Nanobody substitutions against a MerR family regulator

The target is a MerR family transcriptional regulator from Gammaproteobacteria, possibly a single domain of it: MTKQQLSGLLLDDECYLTLNELCQACMTQTEWVIELVEEGILEPAGSEVDNWRFSGPSLSRARTVHHLQHDLGVNMAGAALALDLMEEIKLMRERLSMLERHY

The starting nanobody, numbered sequentially along its chain, is: QVQLQESGGGLVQAGGSLRLSCAASGTIGSIDGSGWYRQAPGKERELVASITSGGYTNYADSVKGRFTISRDNAKNTVYLQMNSLKPEDTAVYYCAVLEESPVRPGEYYLYWGQGTQVTVSS

Modelled complex:
């Protein structure tokens, strides 16, 4: 039995996921991940699909879209919008917290 | 520690059926999904079927309509029913379980079984 860690933490420059690893972390086909890139939800490093490298935040974004689509029935465009709104809310909360510490 | 035990592989004639089982023990976190992958000689390991904790299933195009994934939560067991088997389905089949860390959200662990051989003769 083999255990493989699939993490969104960047402990050093070697904390990237390949396309295959990201597909495994979502238990989906490569076509689904390619669609995420085409929709602009994911922005991998690398010039070609064979060379794509996904950062830790890419894993979190992919998992969120997967849950929105499959557990809540949201289509891809709706999932992209929901993800953007969730991240904006997170940013606003961080800014509010920062302002409260200054005052 | 999570341990996975596959069973149900073997030799079968084309057109036949097999049912694979994968029993999970020692589960310590939230199981986010379970699935079956396969690897034929000289090929990369590919997803065959997966099922999420919410019951959503996903299948490779090559097995749609022939294979069915299911889960028995009481037994911590995932099944793959393989009907209308073809020689192209010959491969080692691996059970996989995805666990999300209970202490570090966003960290996932992918557990692999040892594999079970499926051979479909023509």
């Amino acid at each position: 039995m083999t255990k493989q860690q699939l993490s969104g933490l960047l402990l050093d420059d070697e904390c990237y996921l390949t396309l295959n690893e990201l597909c495994q972390a979502c238990m989906t086909q490569t076509e689904w991940v390619i669609e995420l890139v085409e929709e602009g939800i994911l922005e991998p490093a690398g010039s070609e699909v064979d060379n794509w490298r996904f950062s830790g935040p890419s894993l979190s974004r992919a998992r969120t879209v997967h849950h929105l689509q499959h557990d809540l029935g949201v289509n891809m465009a709706g999932a992209a919008l929901a993800l953007d709104l969730m991240e904006e809310i997170k940013l606003m909360r961080e800014r509010l917290s920062m302002l409260e510490r200054h005052y | 520690q999570v341990q996975l035990q596959e069973s149900g592989g073997g030799l079968v004639q084309a057109g036949g059926s097999l049912r694979l089982s994968c029993a999970a023990s020692g589960t310590i976190g939230s199981i986010d999904g379970s699935g079956w992958y396969r690897q034929a000689p000289g090929k990369e390991r590919e997803l065959v079927a997966s099922i999420t904790s919410g019951g959503y299933t996903n299948y490779a195009d090559s097995v749609k309509g022939r294979f069915t994934i299911s889960r028995d939560n009481a037994k911590n067991t995932v099944y793959l029913q393989m009907n209308s088997l073809k020689p192209e389905d010959t491969a080692v089949y691996y059970c996989a379980v995805l666990e999300e860390s209970p202490v570090r959200p966003g960290e996932y662990y992918l557990y692999w079984g040892q594999g079970t051989q499926v051979t479909v003769s023509s």

All structures and binding effects described here come from computation, not from experiment.

Round 1, Asn58Asp + Glu107Asn, is expected to enhance affinity. In CDR2, Asn58 hydrogen-bonds to target Gln29, whereas Asp58 has no stable partner. In CDR3, Glu107 lies against target Ser7 and Leu9, but the pose shifts and Asn107 meets Asp12. Framework Tyr37 also gains a hydrogen bond to the backbone of target Gln24. Removing a negative charge near the target's acidic Asp12 to Glu14 stretch may help, though neither substitution is tested alone. This design becomes the reference, the one to beat.

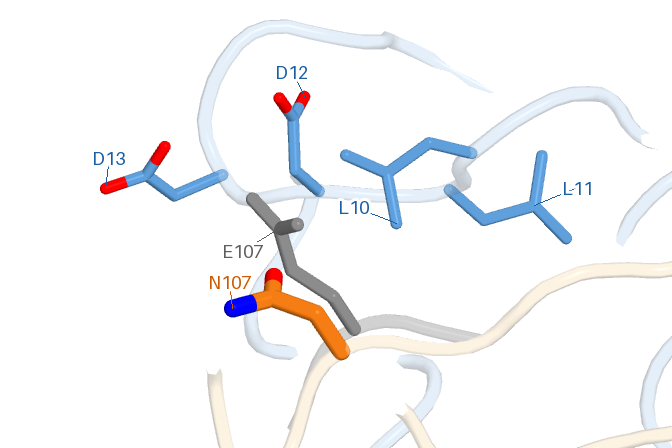
Glu107Asn near target Asp12 and Asp13, with the old binder overlaid on the new pose, the old side chain gray, the new one orange and target residues blue. Dashes in these pictures mark polar contacts in a single prediction; a bond that most other predictions lack is treated as absent in the text.

Round 2 tries Ser34Asp + Tyr111Ser, with no predicted change in binding. CDR1 position 34 only grazes target Met27 either way. In CDR3, Tyr111 rests on target Gly8, which serine hardly reaches. That ring appears dispensable, but the reference stays.

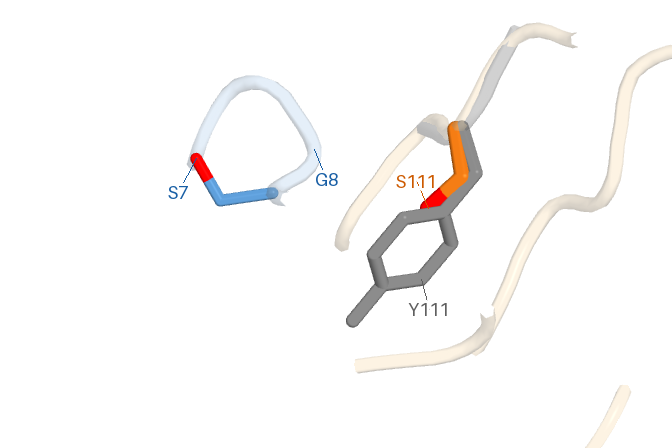
Tyr111Ser beside target Ser7 and Gly8.

Leu110Ser, in round 3, is predicted to diminish binding. This CDR3 leucine sits against target Ala25 and pairs its backbone with Gly8. Serine pairs with Leu9 in a shifted pose, but the Ala25 contact goes, as does the hold of binder Tyr37 on target Gln24. A small polar side chain probably cannot replace the hydrophobic packing, so leucine stays.

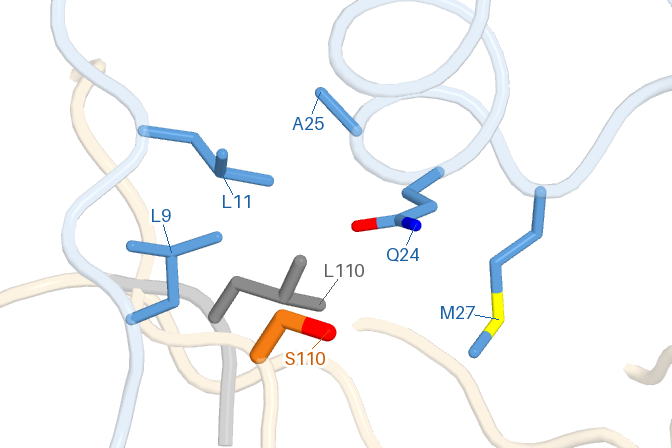
Leu110Ser with target Leu9, Gln24 and Ala25.

Round 4 brings Ser50Leu, and the predicted effect is strongly negative. The CDR2 serine just brushes target Met27, and leucine adds only a glancing contact with His66. Meanwhile, framework Leu47 loses its packing on Met27. Crowding around the methionine is possible, but these modest changes do not fully explain the drop.

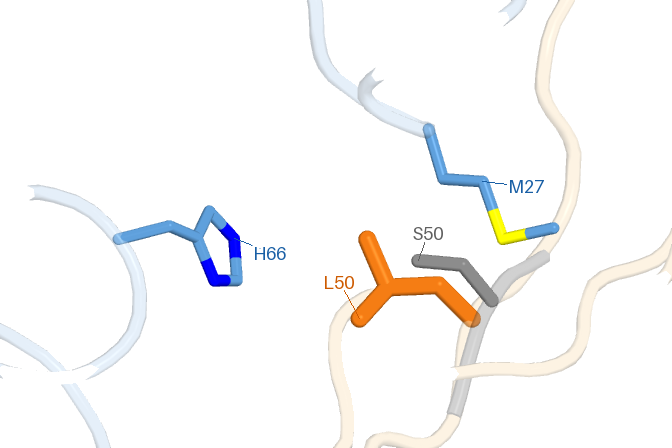
Ser50Leu near target Met27 and His66.

Tyr56Ala, round 5, is predicted to be harmless. The CDR2 tyrosine lies across target His66 and His70. Alanine keeps only the His70 contact, while binder Thr52 picks up target His67. The aromatic ring seems unnecessary, but with nothing gained, the reference retains it.

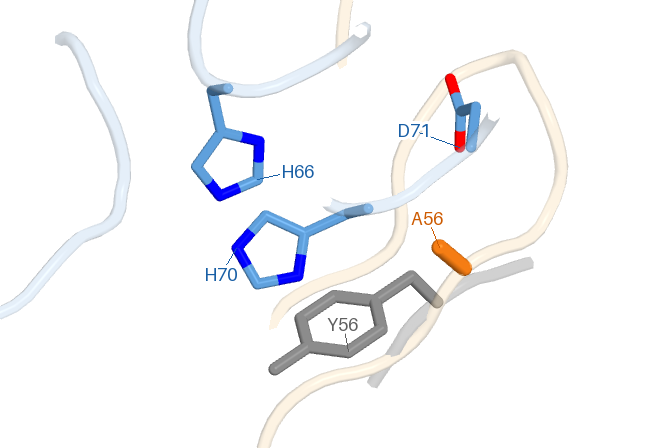
Tyr56Ala beside target His66 and His70.

In round 6, Val97Glu + Tyr111Arg is expected to leave affinity about the same. Both are in CDR3. Position 97 is at the fringe of target Met27 before and after, and Arg111 lies on target Gly8 as tyrosine does. Both side chains may have room to keep a charge in solvent. Neither substitution is kept.

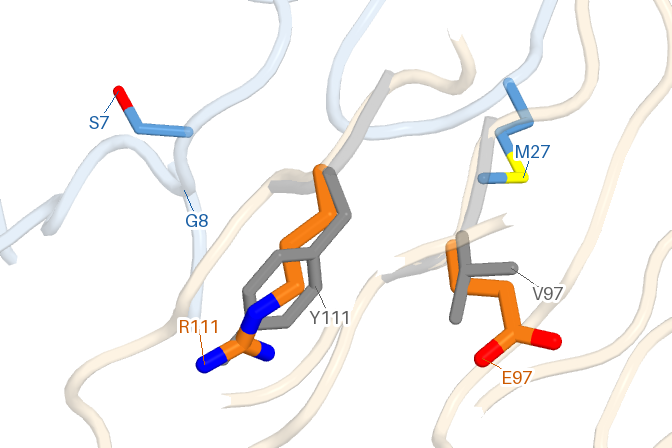
Val97Glu + Tyr111Arg with target Ser7, Gly8 and Met27.

Round 7, Leu110Asn, is expected to reduce affinity sharply. Asparagine hydrogen-bonds to target Gln24, but leucine's packing on Ala25 disappears, and the backbone pairing moves from Gly8 to Gln4 as the pose shifts. Binder Leu47 and Tyr56 also let go of target Met27 and His66, respectively. Together with serine, this suggests that position 110 needs a nonpolar side chain to seat CDR3.

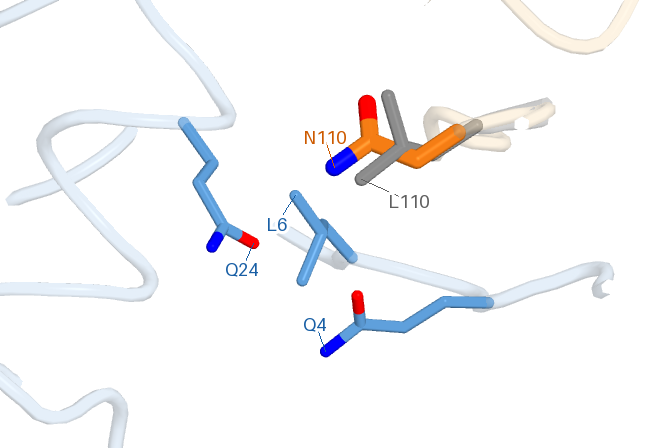
Leu110Asn near target Gln4, Leu6 and Gln24, with the old binder overlaid on the new pose.

For Asn107Ser in round 8, the predicted effect is neutral. Asparagine rests against target Asp12, and serine hydrogen-bonds to it instead, with contacts both gained and lost elsewhere. Either small, uncharged polar residue seems to suit this acidic loop. The reference keeps asparagine.

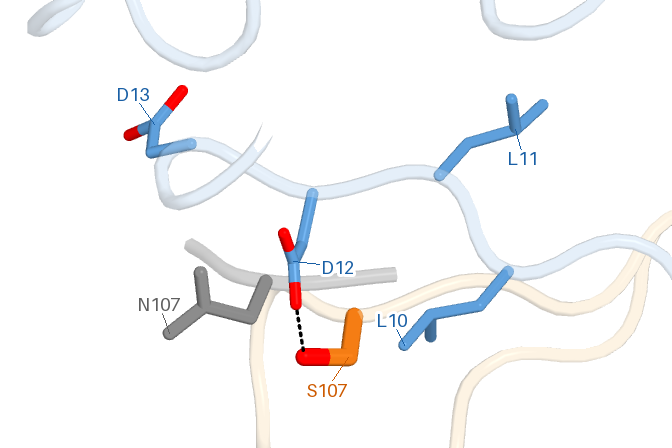
Asn107Ser beside target Asp12 and Asp13.

Round 9 combines Gly35Arg + Gly54Asp and is predicted to be very harmful. In the reference, Gly35 in CDR1 is just within reach of target Met27, and Gly54 in CDR2 of target Asp71. The variant has no reliable pose, so its contacts cannot be read. Arginine may not fit, or aspartate may repel Asp71, but the two effects cannot be separated.

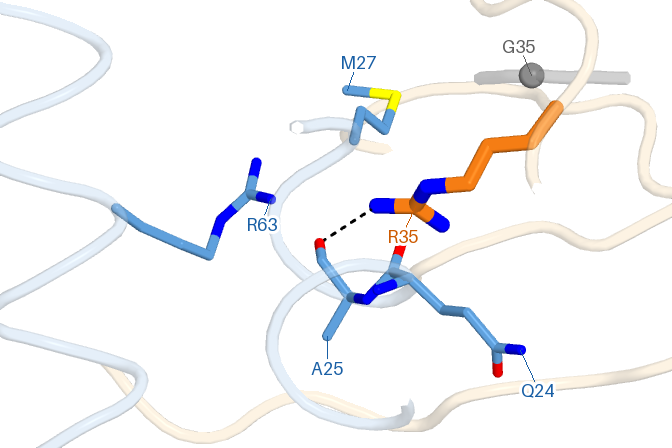
Gly35Arg with target Ala25, Met27 and Arg63.

Gly35Trp + Tyr109Leu, round 10, is predicted to diminish binding greatly. Where glycine only skims target Met27, tryptophan presses on Ala25 and Arg63 and hydrogen-bonds to the Ala25 backbone. In CDR3, Tyr109 covers target Gly8, Leu9 and Leu10, while leucine reaches only Leu10. The pose shifts, and binder Tyr108 loses target Arg63. Bulk at 35 is a suspect again, though the lost tyrosine could matter as much.

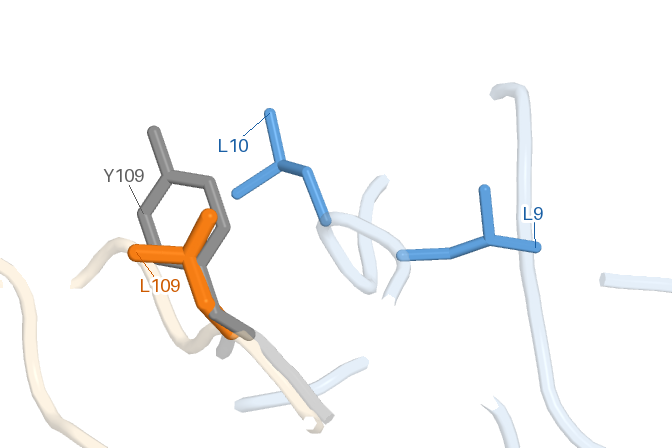
Tyr109Leu near target Leu9 and Leu10, with the old binder overlaid on the new pose.

Round 11, Gly33Pro, is predicted to boost binding. The CDR1 glycine makes only faint contact with target Met27 and Arg63, whereas proline packs against Met27. Binder Leu98 and Leu110 gain contacts with target Ala25 and Gln24, respectively, and Tyr108 hydrogen-bonds to Arg63, although Leu110 loses its backbone bond to Gly8. Proline likely offers the methionine a compact nonpolar surface while stiffening the loop. This is the new reference.

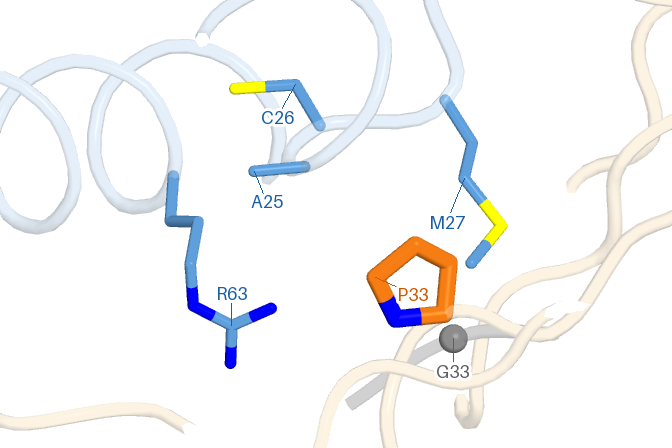
Gly33Pro beside target Met27 and Arg63.

With Leu98His in round 12, the predicted effect is strongly negative. This CDR3 leucine nestles against target Ala25 and Arg63. Histidine touches Ala25 and Met27 and hydrogen-bonds to Arg63 and the Ala25 backbone, while binder Leu110 loses target Gln24. The new bonds probably fail to repay the cost of burying a polar ring where leucine fits.

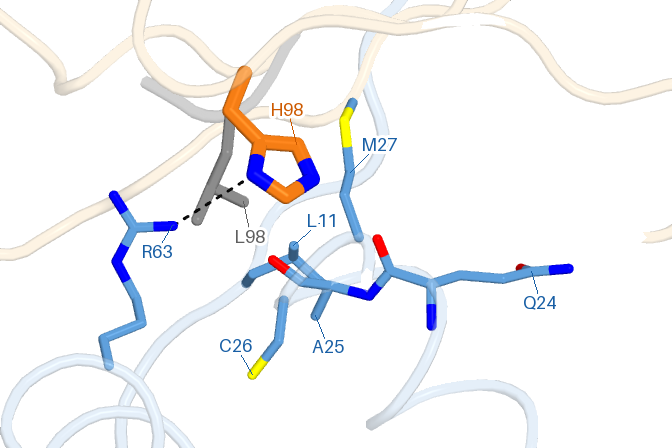
Leu98His among target Ala25, Met27 and Arg63.

Round 13, Tyr56Gly, is expected to reduce affinity. Packing on target His66 and His70 vanishes, and new hydrogen bonds to target Asp71, from the glycine backbone and binder Thr52, do not compensate. Since alanine is tolerated on the earlier reference, even a methyl group may suffice to touch His70 or restrain CDR2.

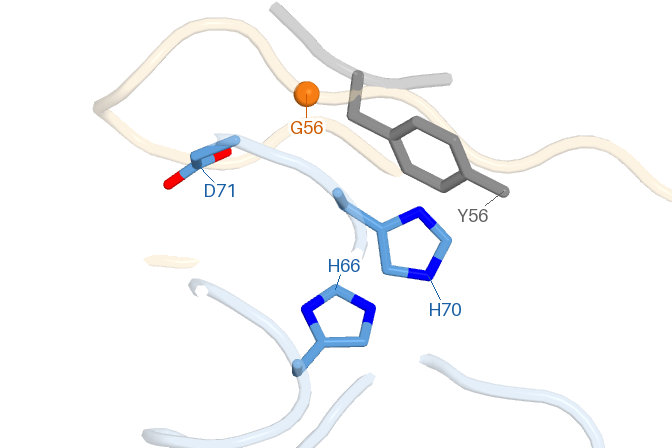
Tyr56Gly near target His66, His70 and Asp71.

Leu98Lys, in round 14, is predicted to be very harmful. Leucine's fit against target Ala25 and Arg63 gives way to a complex that cannot be modelled with confidence. A buried positive charge beside an arginine is a plausible cause, and as with histidine, the site appears to resist polar groups.

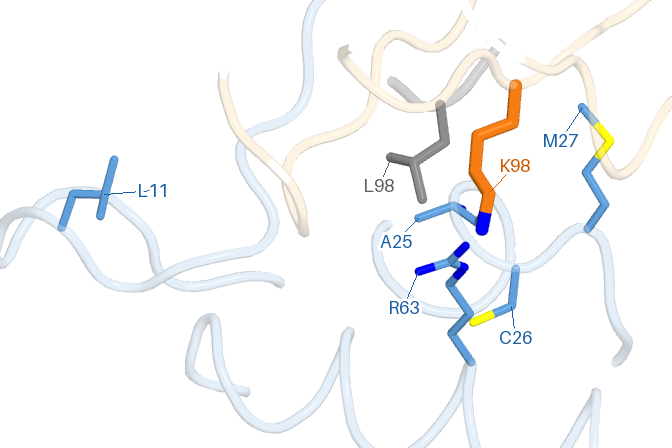
Leu98Lys with target Ala25, Met27 and Arg63.

Round 15 makes Tyr108Phe, which is predicted to be harmless. Phenylalanine preserves this CDR3 residue's backbone pairing with target Leu11 and its packing on Leu59 and Arg63, giving up the hydrogen bond to Arg63. The hydroxyl therefore looks optional when the ring remains. The reference is unchanged.

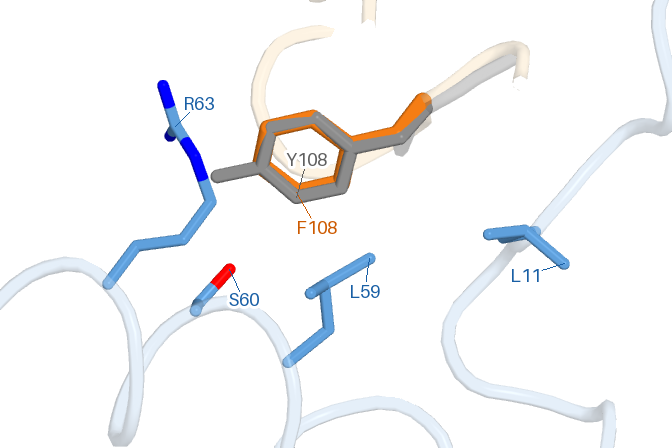
Tyr108Phe against target Leu11, Leu59 and Arg63.

In round 16, Tyr56Gln + Asn107Tyr is predicted to diminish binding. Gln56 keeps target His70 and hydrogen-bonds to it, but loses His66. Asn107 touches target Asp12 and bonds to the Asp13 backbone, while Tyr107 lies against both aspartates and bonds to Asp13. These contacts offer no clear explanation, and either substitution could be responsible.

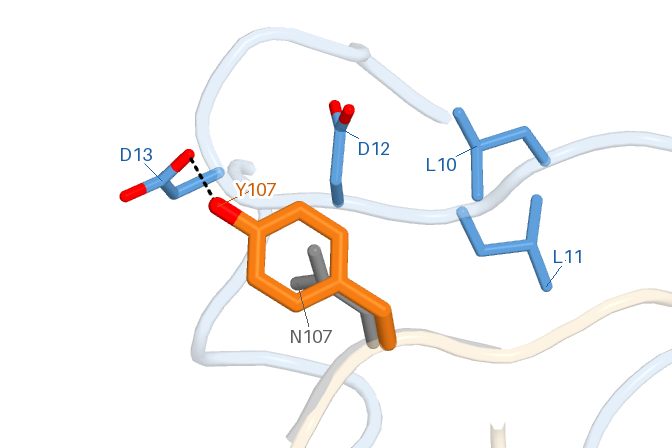
Asn107Tyr beside target Asp12 and Asp13.

Arg104Asn, round 17, is expected to make little difference to affinity. The CDR3 arginine forms a salt bridge with target Asp13, and asparagine has no lasting contact. The bridge probably adds little, as is common when water competes for surface charges. The reference keeps arginine.

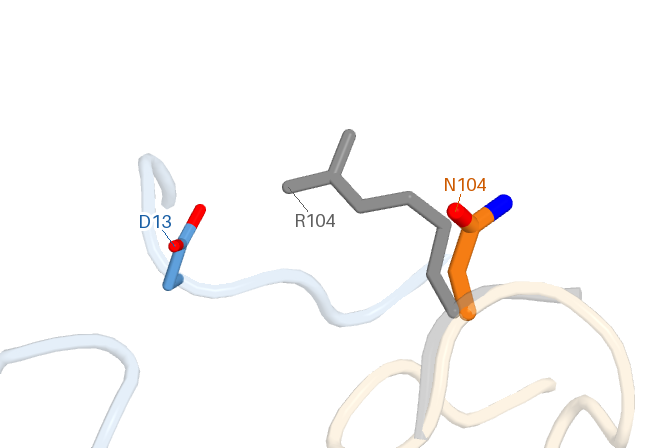
Arg104Asn near target Asp13.

The best design overall is the one from round 11, carrying Gly33Pro + Asn58Asp + Glu107Asn. It has a confidently modelled interface and is predicted to bind far better than the start. Its sequence is: QVQLQESGGGLVQAGGSLRLSCAASGTIGSIDPSGWYRQAPGKERELVASITSGGYTDYADSVKGRFTISRDNAKNTVYLQMNSLKPEDTAVYYCAVLEESPVRPGNYYLYWGQGTQVTVSS

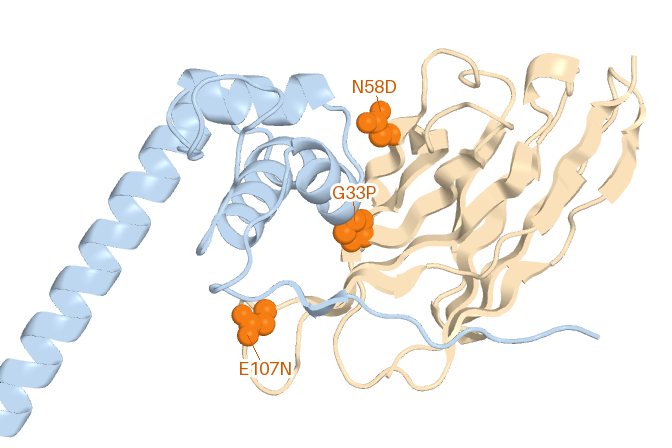
The final complex, with the target pale blue, the binder pale orange and the side chains that differ from the start as orange spheres.

Against this target, the predictions favor a snug nonpolar surface around its Gln24, Ala25 and Met27. On the binder, that means leucine at 98 and 110 and proline at 33, alongside framework Tyr37, Leu47 and Trp112. They also favor CDR3 backbone pairing with target Leu9 and Leu11, with tyrosine or phenylalanine at 108 covering target Leu59 and Arg63. Binder Asp32, never varied, forms a salt bridge to that arginine.

Toward the edges, the predictions accept asparagine or serine at binder position 107 beside target Asp12, and tyrosine or alanine at 56 against target His70. Positions 104 and 111 appear permissive. They argue against polar residues at 98 or 110, even when these add hydrogen bonds, and against leucine at 50 and glycine at 56. Keeping Gly35, Gly54 and Tyr109 looks prudent, although the evidence there comes only from paired substitutions.